A tryptophan, followed directly by a phenylalanine on the same helix, marks one edge of this site on a cyclase/dehydrase from Actinomycetes. Further along that helix lie another phenylalanine and several arginines, and nearby strands present a second aromatic patch. The binder is a 64-residue minibinder with three helices and an acidic N-terminal loop.

The target sequence is: MPTRVLVNTFHVAADPKEVFDHLATPESYVGLSPLVVAVRDVDRSDPDVVRYTSIERFAFGPFRYDNPIAVTLRTDGLAVYGEVRSPGRVRMRYRFDLSPEDGGTRVEDRLELTAPWFLTRFAAGQARRVQLARAGILAERLAVRTG

The starting binder sequence is: DDDDDETLTEEEFIRLAEEELGGNPKKVRRFKKIVRKAMRAMKPEDMRQVTYFLLQALAQLADQ

Structure prediction before any mutation:
Amino acid sequence: MPTRVLVNTFHVAADPKEVFDHLATPESYVGLSPLVVAVRDVDRSDPDVVRYTSIERFAFGPFRYDNPIAVTLRTDGLAVYGEVRSPGRVRMRYRFDLSPEDGGTRVEDRLELTAPWFLTRFAAGQARRVQLARAGILAERLAVRTG
Amino acid sequence: DDDDDETLTEEEFIRLAEEELGGNPKKVRRFKKIVRKAMRAMKPEDMRQVTYFLLQALAQLADQ
Repeated sequence: MPTRVLVNTFHVAADPKEVFDHLATPESYVGLSPLVVAVRDVDRSDPDVVRYTSIERFAFGPFRYDNPIAVTLRTDGLAVYGEVRSPGRVRMRYRFDLSPEDGGTRVEDRLELTAPWFLTRFAAGQARRVQLARAGILAERLAVRTG
Repeated sequence: DDDDDETLTEEEFIRLAEEELGGNPKKVRRFKKIVRKAMRAMKPEDMRQVTYFLLQALAQLADQ
């Protein structure tokens, strides 16, 4: 039963609505999840769920491989959540919970990962690196800056 | 040592492929070619990414 749960909690210096709007927009994930280079085929026909394809790029020297990843995105109040289906039967349930706190928003980033037994440790390691990277990128993107 | 647990050698990939592909010699040969090609192009800093990519490819071949 190879299920892993990964949680990261961090602060973003922006109003909860601003953070919510960013995370609820599929196109915002380009460069937020470091390997994601494009979002395609955004389907909003169902009012309850946005479905889209995320393109992850793997690069090794001169070689480049673009993998399509199926994503659903749902909202509940200030929460953004859904499912991700990656190649190799790697599946994640993701959830961002947002709450106000001094100076901005507290973000809880929760991932539940399921994968074949030989993949689970490797997928969890990759997922954790993505989770930590996106916290930093999101905080930088949305920090209010008036010059 | 968490970093060592997130990579595999070519030999480890081949043993895993023979196990997971259920004695299908065409699939095993196909995967060996992919592993050799990817690892020839790999730099040390790519080790984890290549490992994860190859394991995803293995899982997909096993599902066919």

All the structures and effects described here are computational predictions, not measurements. Each design is made from the parent, meaning the best design so far, and is compared with it. In the starting model, binder helix 3 supplies most of the interface, reaching both the target's helix and its strands.

Mutating binder Leu8 to Phe makes predicted affinity fall sharply. Either side chain, projecting from the N-terminal loop, rests against target Phe122, but with the ring in place the distant binder Gln56 loses its hold on target Pro87, including a backbone hydrogen bond. The extra bulk may shift how the binder sits, at a cost that new contacts elsewhere do not repay.

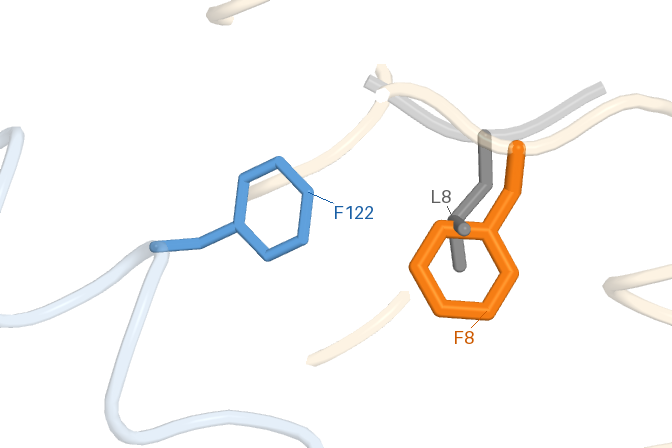
Binder Leu8 to Phe beside target Phe122, with the old side chain in gray, the new one in orange and the target in blue. These views use one predicted model apiece and draw its polar contacts as dashes; the description keeps to bonds found in a majority of the models.

With Glu20 to His, in binder helix 1, the design is expected to be a much weaker binder. The glutamate hydrogen-bonds to target Trp117 and lies against both Trp117 and Phe118. A carboxylate is a good partner for an indole NH, so losing it could be costly, but the histidine design cannot be placed reliably and the explanation remains tentative.

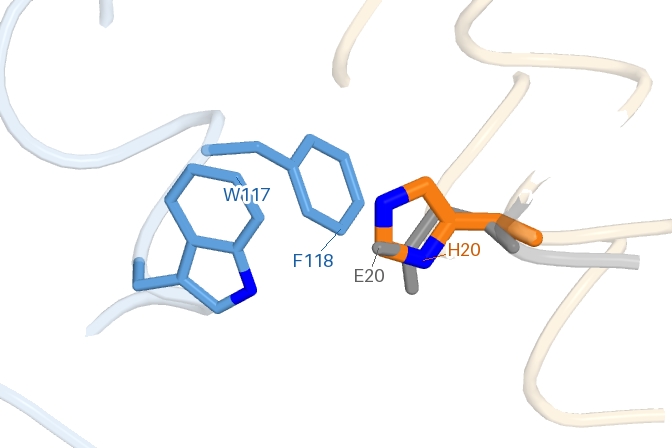
Binder Glu20 to His, with target Trp117 and Phe118.

Gln49 to Leu, in binder helix 3, improves predicted binding. The glutamine touches target Phe60, whereas the leucine reaches Phe58 as well. A nonpolar side chain probably suits these strand aromatics better than an amide, which must shed water to lie against them. This design becomes the parent.

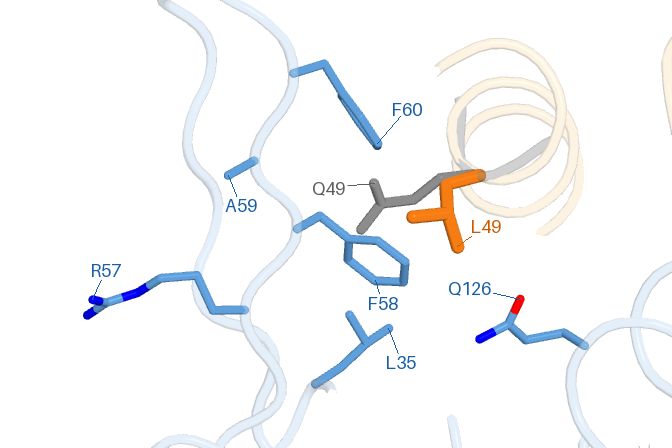
Binder Gln49 to Leu, near target Phe58 and Phe60.

Changing binder Glu6 to Met leaves predicted binding about the same. This loop residue gives up a salt bridge to target Arg129 and settles against Arg121 and Phe122. The new nonpolar contact may roughly offset the lost charge pair, and the parent keeps Glu6.

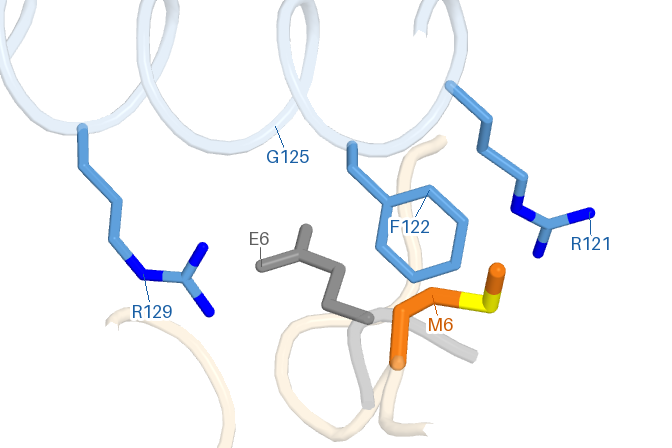
Binder Glu6 to Met, with target Arg121, Phe122 and Arg129.

Leu58 to Ile, in binder helix 3, scores below the parent. Both isomers contact target Phe118, although binder Gln56 no longer leans on target Pro87. Isoleucine branches close to the backbone and is less comfortable in a helix, which may disturb the local fit.

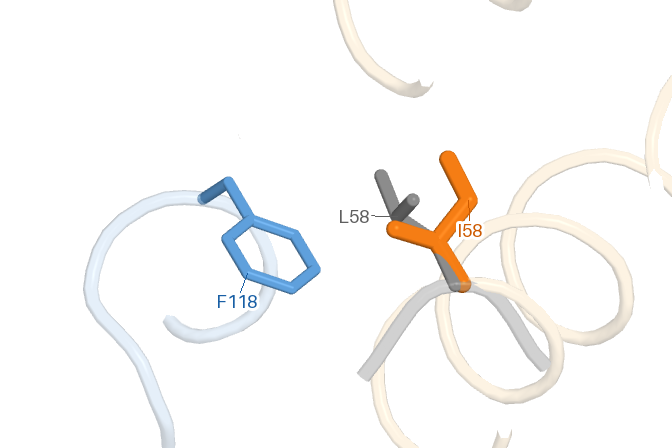
Binder Leu58 to Ile, next to target Phe118.

Mutating Arg48 to Thr in binder helix 3 makes predicted affinity fall. The arginine lies along target Arg129 despite their shared positive charge, while threonine only grazes it. The contact made by the long side chain seems to be worth more than relief from repulsion, even with a new hydrogen bond from binder Gln56 to target Asn67.

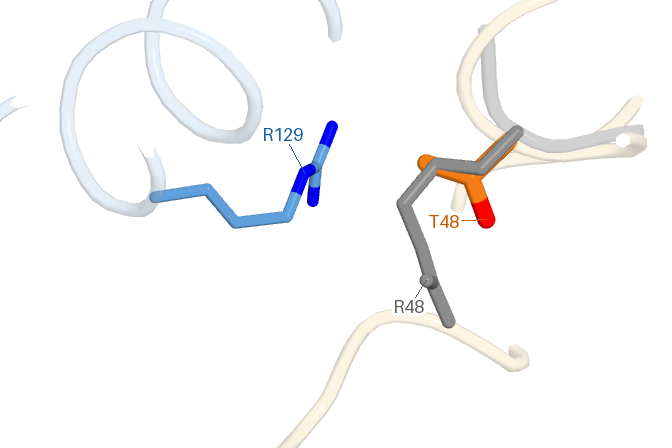
Binder Arg48 to Thr, opposite target Arg129.

Binder Glu6 to Asp scores about level with the parent and is not carried forward. The shorter acid pairs with target Arg121 instead of Arg129. With an arginine available in either direction, the loop appears able to exchange one salt bridge for another.

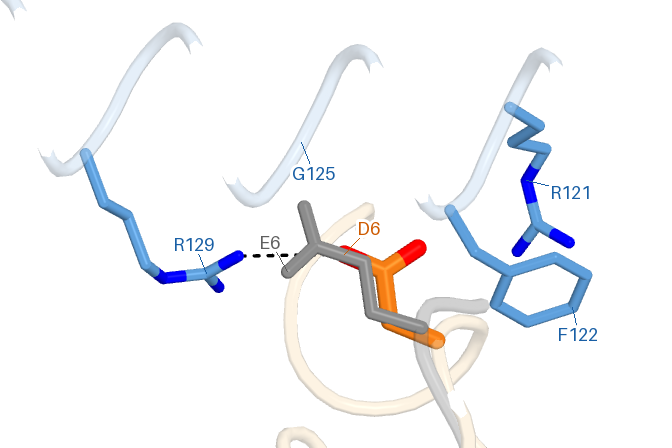
Binder Glu6 to Asp, with target Arg121 and Arg129.

Asp3 to Asn in the binder loop, together with Leu55 to Ile in helix 3, reduces predicted binding. Neither residue at position 3 has a lasting contact with the target. Ile55 retains the leucine's partners, target Leu119 and Phe122, and adds Phe118. However, binder Leu16 parts from target Trp117, binder Tyr52 from target Leu119, and binder Gln56 loses its hydrogen bond to target Pro87. Another branched residue may be unsettling helix 3, though the two mutations are not separated here.

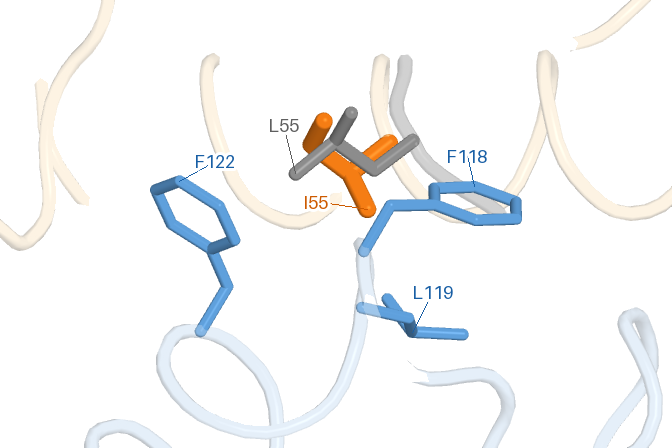
Binder Leu55 to Ile, among target Phe118, Leu119 and Phe122.

Tyr52 to His combined with Gln60 to Leu, both in binder helix 3, is strongly disfavored by the calculation. In the parent, Tyr52 spans the site, from target Phe58 on the strand to Leu119, Phe122, Ala123 and Gln126 on the helix. Histidine retains only Ala123 and Gln126. Binder residue 60 touches target Pro87 before and after, but binder Gln56 disengages from that proline. Losing the tyrosine's large hydrophobic partners is a plausible cause, although Leu60 may contribute too.

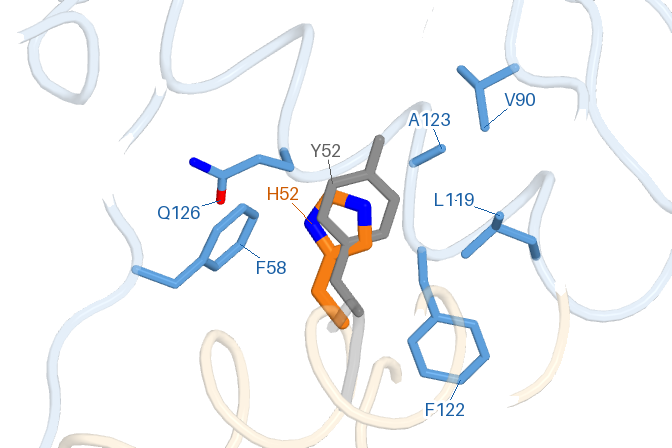
Binder Tyr52 to His, with target Phe58, Leu119, Phe122, Ala123 and Gln126.

Pairing Asp5 to Lys with Glu6 to Tyr in the binder loop leaves predicted affinity essentially unchanged, and neither is kept. Residue 5 hydrogen-bonds to target Arg121 through its backbone, which presumably explains why the bond survives a charge reversal. Tyr6 trades the salt bridge with target Arg129 for contact with Arg121, Phe122 and Gly125, much as methionine does.

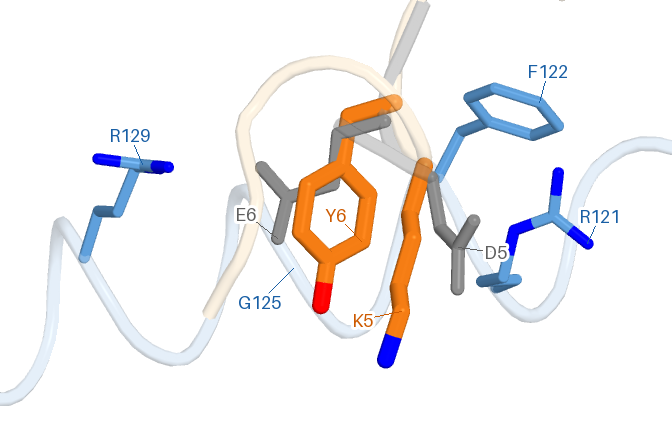
Binder Asp5 to Lys and Glu6 to Tyr, beside target Arg121, Phe122, Gly125 and Arg129.

Phe53 to Leu, in binder helix 3, is neither favored nor disfavored by the calculation. Leucine meets the same target rings as phenylalanine, those of Phe58, Phe60 and Tyr65, so this patch does not seem to require an aromatic partner. The parent retains Phe53.

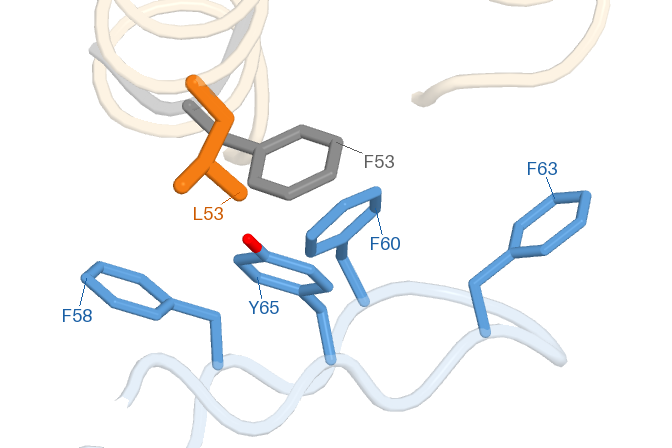
Binder Phe53 to Leu, facing target Phe58, Phe60 and Tyr65.

With binder Asp3 to Ser, predicted binding holds steady and the parent stands. Neither side chain engages the target consistently. A hydrogen bond appears between binder Arg48 and target Gln126, as it also does in the two preceding designs, without evident benefit. The tolerance at binder position 3 hints that Ile55 is the costlier half of its pairing with Asn3.

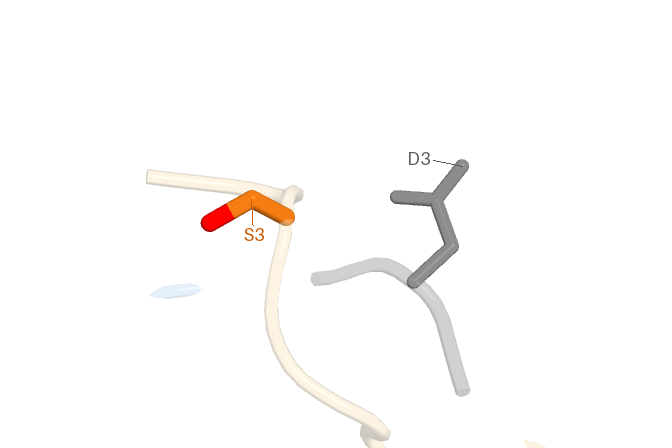
Binder Asp3 to Ser, with the old binder laid onto the new pose and no target residue near enough to draw.

A design carrying Leu49 to Tyr and Leu55 to Met in binder helix 3 scores far below the parent. Tyr49 keeps target Phe58 and Phe60, reaches Leu35 and hydrogen-bonds to the backbone of target Ala59. Met55 adds target Phe118 to Leu119 and Phe122. These gains do not explain the result; strain from the longer side chains is possible, but cannot be assigned to either.

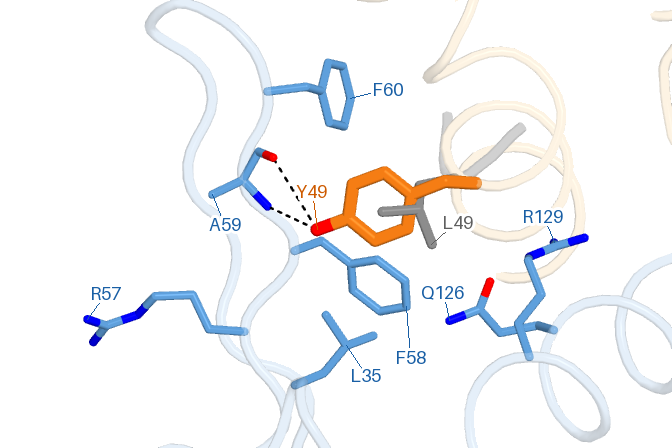
Binder Leu49 to Tyr, with target Leu35, Phe58, Ala59 and Phe60.

Phe53 to Tyr with Gln56 to Lys, both in binder helix 3, makes little difference to predicted binding and is not kept. Tyr53 holds target Phe60 and Tyr65 but lets go of Phe58. Lys56 no longer rests on target Pro87, yet preserves the hydrogen bond to its backbone and adds one to Ser86. Binder Asp63 meanwhile loses its salt bridge to target Arg89, so gains and losses may cancel.

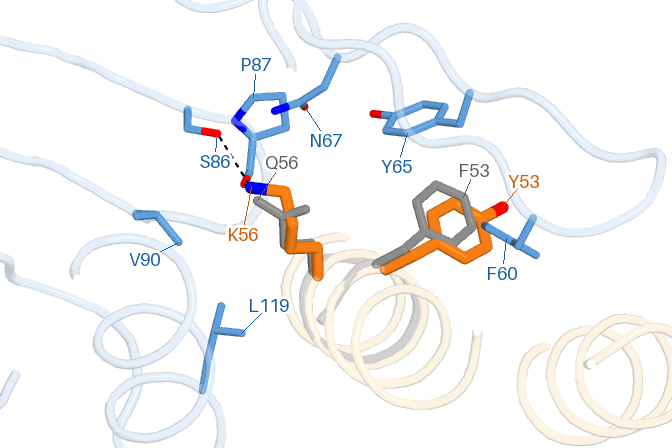
Binder Phe53 to Tyr and Gln56 to Lys, with target Phe60, Tyr65, Ser86 and Pro87.

When binder Glu6 to Lys accompanies Gln60 to Leu, predicted affinity falls steeply. In the loop, Lys6 loses the salt bridge to target Arg129 and touches Phe122, which binder Leu8 now leaves. In helix 3, Leu60 stays beside target Pro87, while binder Gln56 again stops resting on it. A positive charge at position 6 may be unwelcome near the target's arginines. Binder Leu60 is also suspect, since this design and its pairing with His52 both fare badly, but neither isolates it.

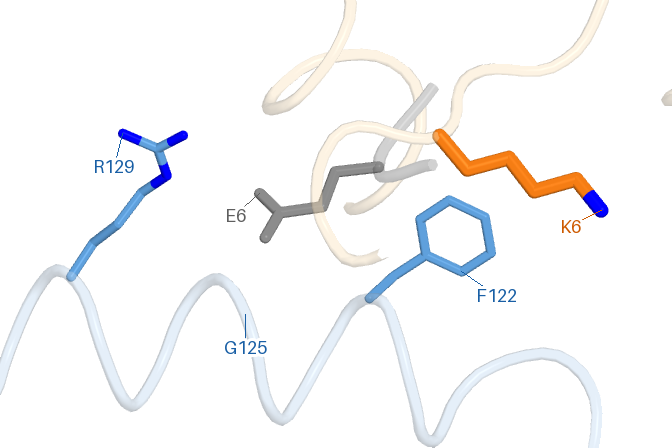
Binder Glu6 to Lys, near target Phe122, Gly125 and Arg129.

Combining binder Asp3 to Thr with Arg48 to His gives what is expected to be a weaker binder. Thr3 only brushes target Arg128, and His48 still lies against Arg129. The binder loop rearranges: Asp5 exchanges its backbone hydrogen bond to target Arg121 for a salt bridge to Arg129, and binder Glu6 switches from Arg129 to Arg121. Taken with the Thr48 design, this suggests that arginine's reach is useful, though His48 is not tested alone.

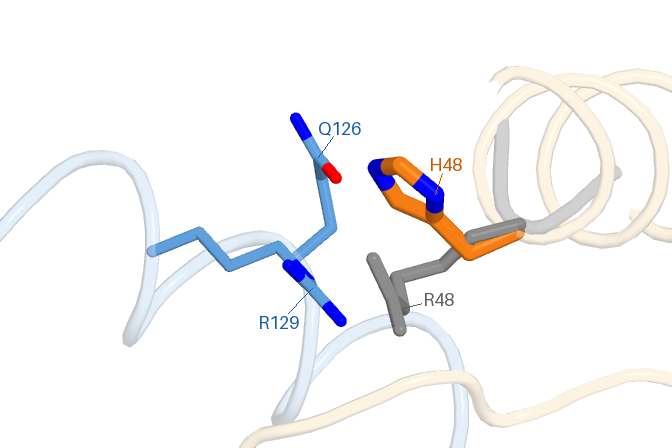
Binder Arg48 to His, with target Gln126 and Arg129.

With Val50 to Ala and Phe53 to His in binder helix 3, predicted affinity rises, and both mutations are kept. Ala50 still touches target Phe60, and His53 still meets Phe58, Phe60 and Tyr65. New hydrogen bonds join binder Asp46 to the backbone of target Gly61, and binder Arg48 to target Gln126. The latter also appears in designs that gain nothing, so the former is the more distinctive change. Smaller side chains may let the helix settle closer to the strands, but neither mutation can be credited alone.

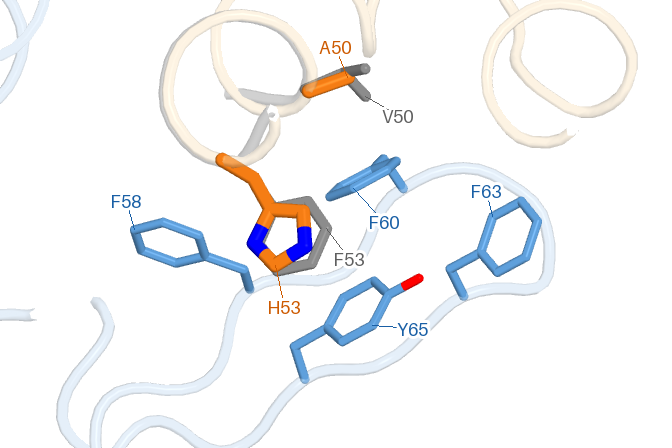
Binder Val50 to Ala and Phe53 to His, with target Phe58, Phe60, Phe63 and Tyr65.

This design, carrying Gln49 to Leu, Val50 to Ala and Phe53 to His, is the best overall. It scores far above the starting binder, and its interface is predicted with confidence.

Its sequence is: DDDDDETLTEEEFIRLAEEELGGNPKKVRRFKKIVRKAMRAMKPEDMRLATYHLLQALAQLADQ

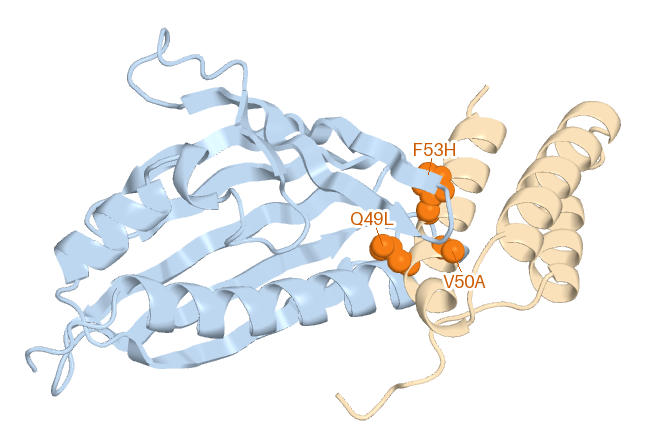
The whole final complex, with the target in pale blue, the binder in pale orange and the side chains that differ from the start as orange spheres.

The predictions favor a binder helix that joins the target's two aromatic patches. At its center is a large ring, binder Tyr52, reaching from target Phe58 to Leu119 and Phe122. Facing the strands, they favor modest side chains: leucine at binder position 49, and alanine at 50 together with histidine at 53, a position that also tolerates leucine. Against target Phe118 and Phe122, leucines at binder positions 8, 55 and 58 fare best among the residues tried.

Around that core, the favored design keeps binder Glu20 bonded to target Trp117, a hydrogen-bond donor at binder position 56 for the backbone of target Pro87, and the long binder Arg48 beside target Gln126 and Arg129. The binder loop is more forgiving at positions 3, 5 and 6, the last accepting an acid or a largely nonpolar side chain. The calculations argue against phenylalanine at binder position 8, histidine at 20, threonine at 48 and isoleucine at 58. On the less certain evidence of paired mutations, they also discourage lysine at 6, histidine at 48 or 52, tyrosine at 49, isoleucine or methionine at 55, and leucine at 60.